Side-chain choices in a minibinder against PYRAB06630

The starting design is a 94-residue minibinder that lays its first and third helices against the TsaA-like domain of PYRAB06630, a probable S-adenosyl-L-methionine-binding protein from Pyrococcus abyssi.

Target sequence: YRPIGIIHSPFKEPKDVPIQASAAKDIEGTVEVFPEFSEGLKDIEEFSHIILIYHFHRAKFKGLLVEPYMHEEKHGVFATRAPARPNPIGISVVRLVERKGNILRIRDVDILDGTPLLDIKPYVPEFDVREN

Starting binder sequence: HNGDKLLSPRQRAELAELKKIFRLYLENFEELLDEYGGDFPEARADYEALKEAVDGFEPVTYKEYREQMEAVLGKMQVLNQYMERIAAEEEAAS

All structures and binding outcomes here are computed, not measured. On the binder's first helix, Tyr25 and Asn28 cover the target stretch from Pro88 to Ile91. The third helix runs from target Tyr123 across Ile91 to Phe56 and Pro14. Each design mutates the binder and is compared with the parent sequence, the best so far.

Design 1 changes tyrosine 25 to valine and methionine 69 to tryptophan, making for essentially unchanged predicted binding. Valine gives up target Gly90, while tryptophan adds target Ile51, Val93 and a hydrogen bond to Tyr123. Loss and gain may cancel.

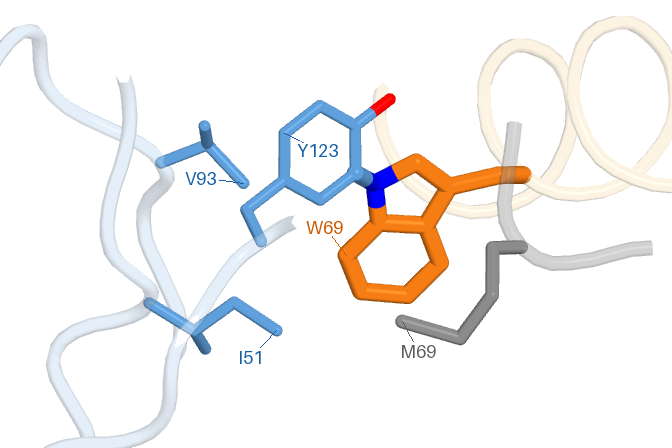
Methionine 69 to tryptophan beside target Ile51, Val93 and Tyr123, with the old side chain gray, the new one orange and target residues blue. These views use one predicted model apiece and draw its polar contacts as dashes; the text goes by what most predictions agree on, which may be fewer bonds.

If design 2 changes tyrosine 25 to methionine, methionine 69 to leucine and arginine 85 to glutamine, predicted binding weakens sharply. The original residues meet target Ile89 to Ile91, Tyr123 and Ile19, respectively. The mutant cannot be placed reliably, so contacts offer no explanation.

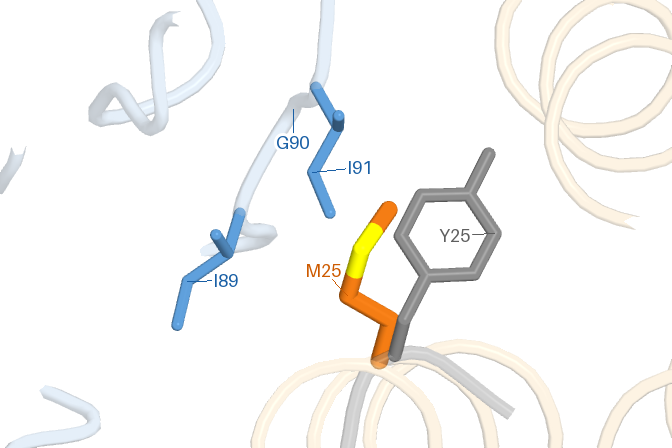
Tyrosine 25 to methionine, with target Ile89, Gly90 and Ile91.

Design 3, with tyrosine 36 to leucine, tyrosine 65 to leucine and alanine 87 to tryptophan, is dropped for weaker predicted binding. Leu65 trades target Tyr123 for Val124, and Trp87 leaves target Pro14 for a patch around Phe61. The binder shifts, perhaps to accommodate the large ring.

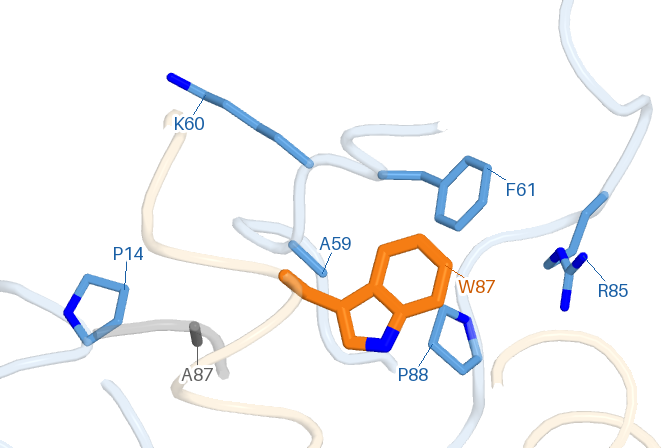
Alanine 87 to tryptophan, with target Pro14, Ala59 to Phe61, Arg85 and Pro88.

In design 4, glutamate 35 to valine and leucine 73 to tryptophan make for a binder of similar predicted strength. Valine removes a negative charge near target Glu67. Tryptophan exchanges target Ile51 and Tyr123 for Ile91 and Ser92, so its bulk seems only to relocate the packing.

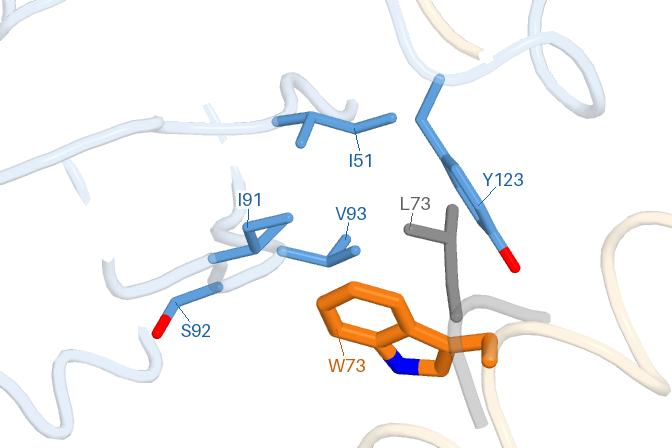
Leucine 73 to tryptophan, with target Ile51, Ile91 to Val93 and Tyr123.

When design 5 introduces tyrosine 62 to isoleucine and glutamate 90 to tryptophan, binding is expected to stay about the same. Both positions previously graze the target. Ile62 now meets target Pro125 and Asp128, and Trp90 lies against target Lys60 and Lys62, but packing lost elsewhere may offset this.

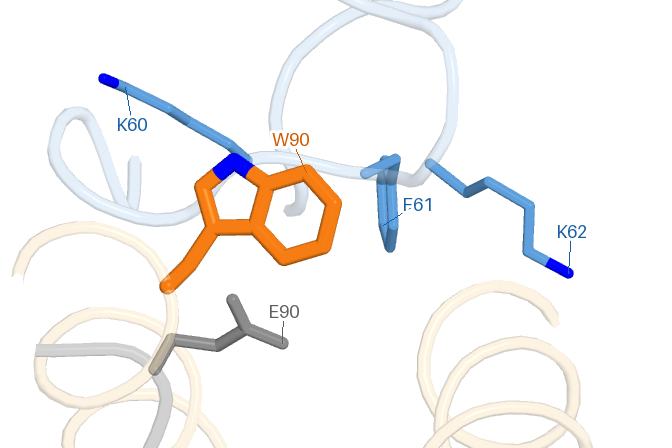
Glutamate 90 to tryptophan, with target Lys60, Phe61 and Lys62.

Design 6, with methionine 69 to leucine, glutamine 77 to glutamate and methionine 83 to arginine, is dropped for far weaker predicted binding. The original residues touch target Tyr123, Ala21 and Phe56, respectively, and no dependable arrangement emerges for the mutant. Binder Leu69, shared with design 2, is suspect but never tested alone.

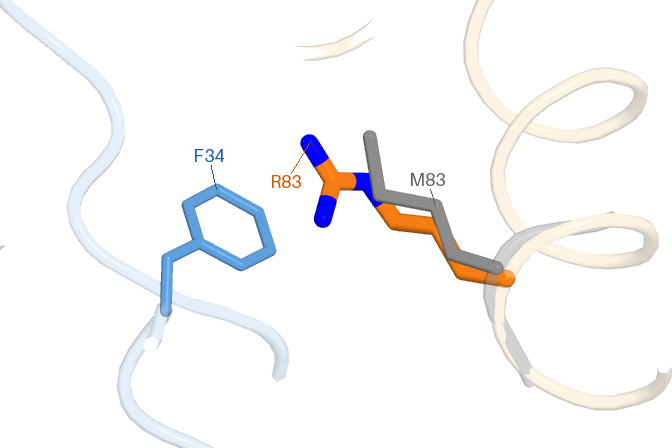
Methionine 83 to arginine, with the old binder overlaid on the new pose and target Phe34 drawn.

In design 7, glutamate 31 to glycine, arginine 66 to serine and glutamate 84 to tyrosine make for a far better predicted binder, which becomes the parent sequence. Binder Glu84 holds a charge against nonpolar target Val17 and Phe56. Tyrosine keeps those neighbors, adds target Pro14, Ile111 and Leu112, and hydrogen-bonds to the Leu112 backbone. An aromatic ring with a polar tip suits such a patch and plausibly drives the gain, though the mutations are not separated. Position 31 has no lasting contact, and Ser66 gives up a salt bridge to target Glu126.

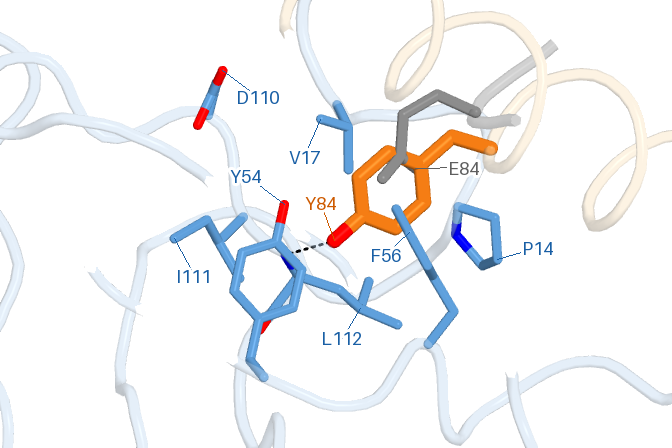
Glutamate 84 to tyrosine, with target residues including Pro14, Val17, Phe56, Ile111 and Leu112.

If design 8 introduces tyrosine 62 to phenylalanine, serine 66 to tyrosine and isoleucine 86 to asparagine, predicted binding weakens. Phe62 loses target Phe127, and Asn86 swaps packing against target Phe61 for a hydrogen bond to the Lys60 backbone. Tyr66 reaches target Val124, possibly displacing binder Tyr65, which loses its hold there.

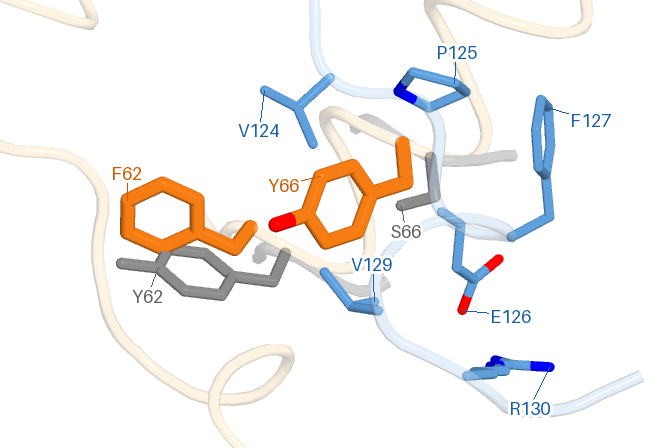
Serine 66 to tyrosine and tyrosine 62 to phenylalanine, with target Val124 to Phe127.

Design 9, with tyrosine 25 to leucine, asparagine 28 to leucine and methionine 83 to isoleucine, is set aside as a weaker predicted binder. Leu25 loses target Gly90, and Ile83 loses target Phe61. Leu28 lacks the amide that hydrogen-bonds to the backbone of target Ile89, a likely further cost.

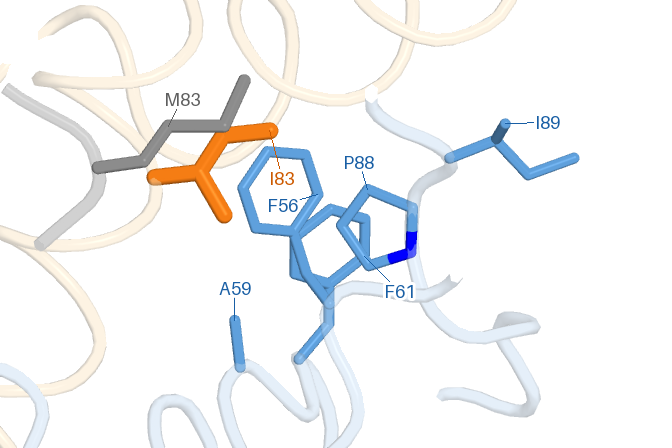
Methionine 83 to isoleucine, with target residues including Phe56, Phe61 and Pro88.

In design 10, tyrosine 62 to lysine, leucine 73 to asparagine and methionine 83 to arginine make for a worse predicted binder. Lys62 gains a salt bridge to target Glu131 and Arg83 a hydrogen bond to target Tyr54. However, the mutated positions release target Phe127, Ile51, Phe61 and Pro88, suggesting that these polar links cannot replace nonpolar packing.

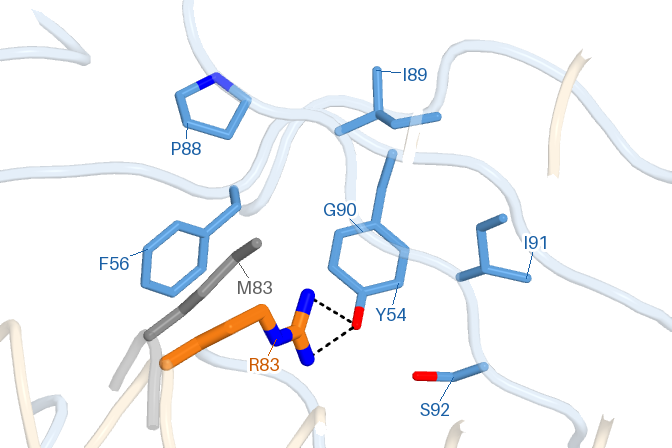
Methionine 83 to arginine, with target Tyr54, Phe56 and Pro88 to Ser92.

When design 11 introduces tyrosine 25 to leucine, methionine 69 to phenylalanine and glutamine 81 to phenylalanine, predicted binding falls steeply. Leu25 keeps its partners and Phe69 adds target Ile51 and Val93, but Phe81 forfeits a hydrogen bond to the backbone of target Ile19. The binder also shifts, pulling its Leu32 and Tyr36 off target Phe61. Either loss may contribute.

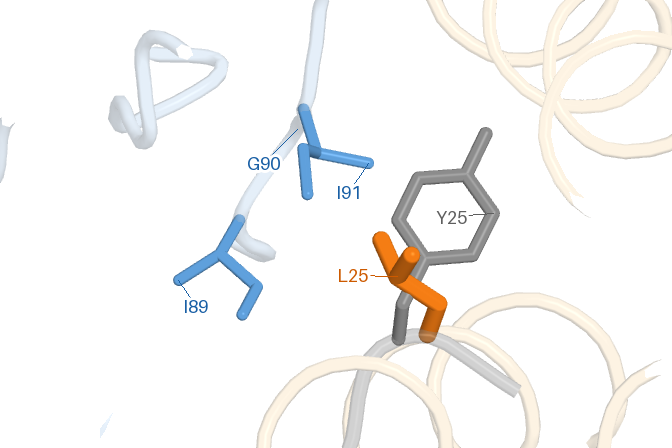
Tyrosine 25 to leucine, with target Ile89, Gly90 and Ile91.

Design 12, with glutamate 42 to aspartate, serine 66 to arginine and tyrosine 82 to phenylalanine, is dropped for weaker predicted binding. Of these positions, only 66 touches the target, where arginine meets Glu126 without restoring the salt bridge. Packing lost around target Pro88, Gly90 and Ile91 may matter, but its cause is unclear.

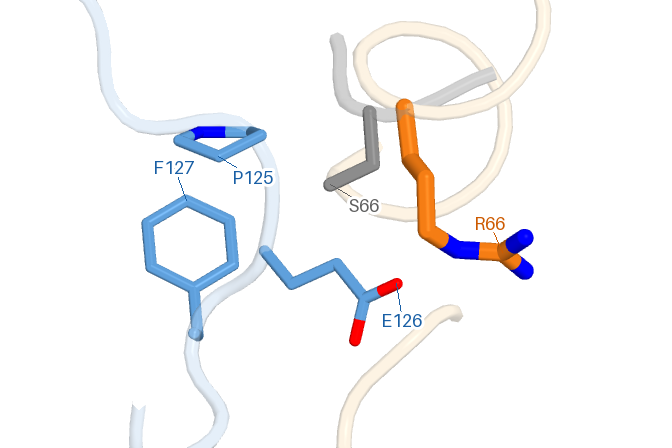
Serine 66 to arginine, with target Pro125, Glu126 and Phe127.

In design 13, histidine 1 to arginine and tyrosine 65 to tryptophan make for a poorer predicted binder. Position 1 has little contact to lose. Trp65 gains target Pro125 but gives up Tyr123, Phe127 and the hydrogen bond to the Val124 backbone, suggesting that tyrosine fits this loop better.

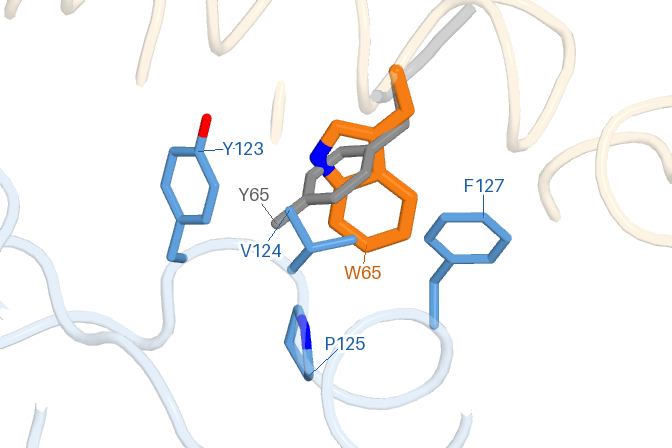
Tyrosine 65 to tryptophan, with target Tyr123, Val124, Pro125 and Phe127.

If design 14 introduces tyrosine 25 to phenylalanine, tyrosine 62 to lysine and serine 66 to arginine, binding is expected to weaken. Phe25 keeps its partners, Lys62 forms salt bridges with target Asp128 and Glu131, and Arg66 only brushes target Pro125. As in design 8, binder Tyr65 loses target Val124, which may outweigh the new charge pairs.

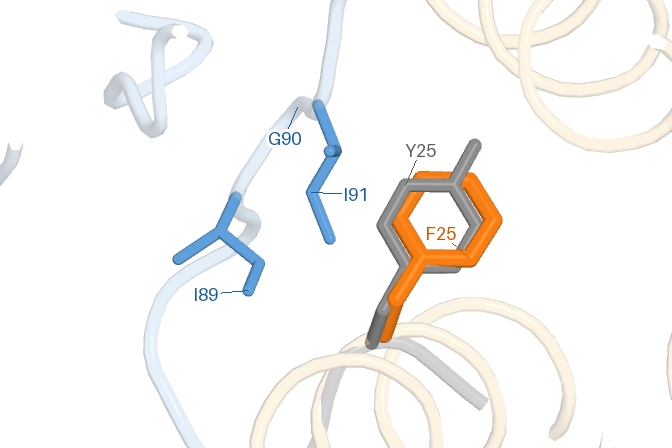
Tyrosine 25 to phenylalanine, with target Ile89, Gly90 and Ile91.

Design 15, with serine 66 to asparagine, alanine 87 to leucine and glutamate 90 to glutamine, brings no clear predicted gain or loss. Leu87 reaches only alanine's partners, target Pro14 and Ala59. Asn66 and Gln90 add hydrogen bonds to the target backbone at Phe127 and Lys60, perhaps merely replacing bonds to water.

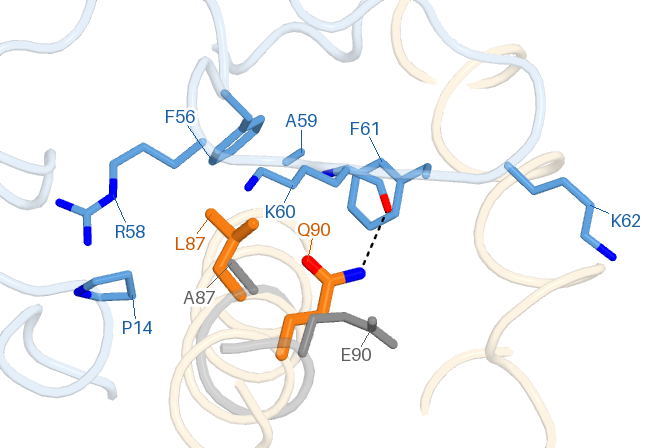
Alanine 87 to leucine and glutamate 90 to glutamine, with target Pro14, Phe56 and Arg58 to Lys62.

In design 16, methionine 83 to threonine and alanine 87 to methionine make for a slightly better predicted binder, the new parent sequence. Thr83 keeps target Phe56 and Phe61 but releases Pro88. One helical turn away, Met87 adds target Phe56, Arg58 and Phe61. The shorter threonine may leave room for this flexible chain.

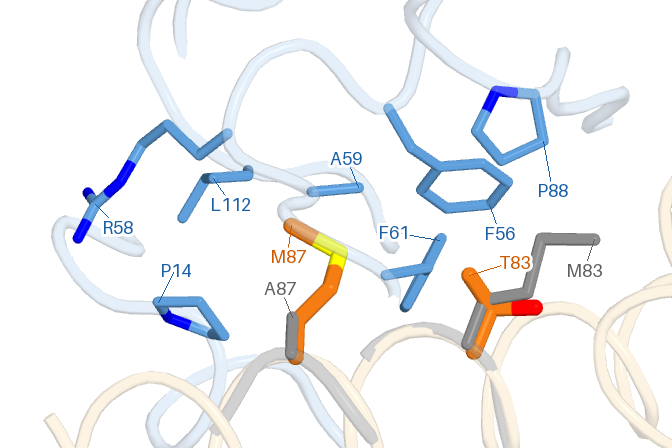
Alanine 87 to methionine and methionine 83 to threonine, with target residues including Pro14, Phe56, Arg58 and Phe61.

When design 17 introduces aspartate 34 to glutamate, glutamate 70 to serine and methionine 76 to isoleucine, predicted binding improves slightly, and this becomes the parent sequence. As before, position 34 has no lasting contact, 70 grazes target Tyr123 and 76 rests on target Ile91. These contacts do not explain the gain, though binder Ser66 acquires a hydrogen bond to the backbone of target Pro125.

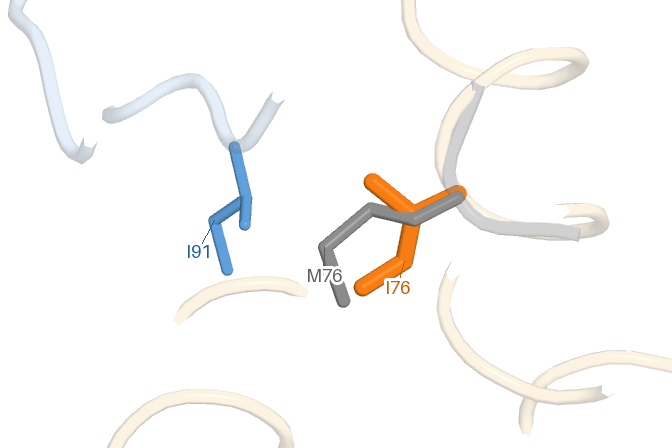
Methionine 76 to isoleucine, with target Ile91.

Design 18, with tyrosine 62 to phenylalanine and leucine 73 to methionine, leaves predicted binding about level and is not carried forward. Phe62 retains target Phe127, while Met73 trades target Ile51 and Tyr123 for Ile91, apparently an even nonpolar exchange.

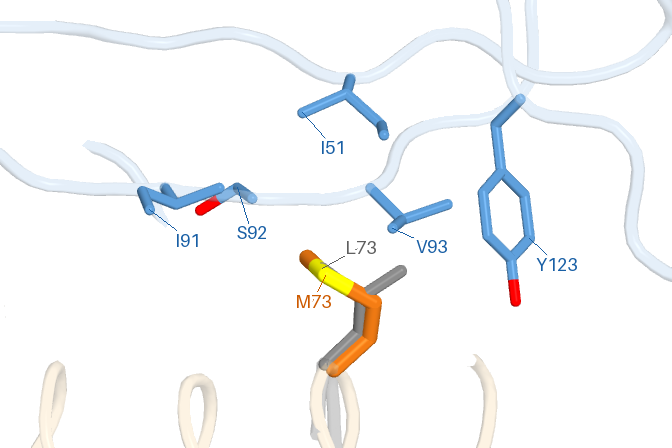
Leucine 73 to methionine, with target Ile51, Ile91 to Val93 and Tyr123.

The best overall is design 17, which also carries the mutations of designs 7 and 16 and is predicted to bind far better than the start.

Final binder sequence: HNGDKLLSPRQRAELAELKKIFRLYLENFEGLLEEYGGDFPEARADYEALKEAVDGFEPVTYKEYSEQMSAVLGKIQVLNQYTYRIMAEEEAAS

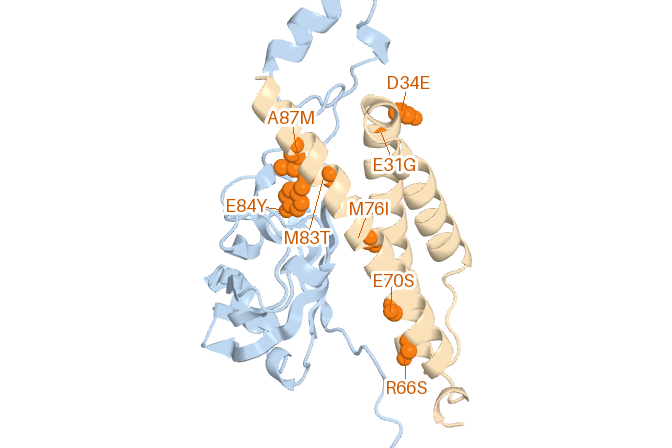
The final complex, with the target pale blue, the binder pale orange and side chains that differ from the start as orange spheres.

Against this target, the predictions favor nonpolar packing secured by hydrogen bonds to the target backbone. On the binder's third helix, they favor tyrosine at 84 for the patch around target Leu112, and flexible methionine at 87 paired with threonine at 83 beside target Phe56 and Phe61. Positions 69, 73, 76 and 86 stay nonpolar, while Tyr65 and Asn80 bond to the target backbone at Val124 and Ile91. On the first helix, the favored pair is Tyr25 and Asn28, spanning target Pro88 to Ile91.

The predictions disfavor designs with arginine or tyrosine at binder position 66, leucine at 69, arginine at 83, polar residues at 73 or 86, tryptophan at 87, or replacements for Asn28, Tyr65 or Gln81. Each warning rests on combined mutations, so none is certain alone. New salt bridges at the edge of the interface appear to be poor compensation for lost packing or backbone hydrogen bonds.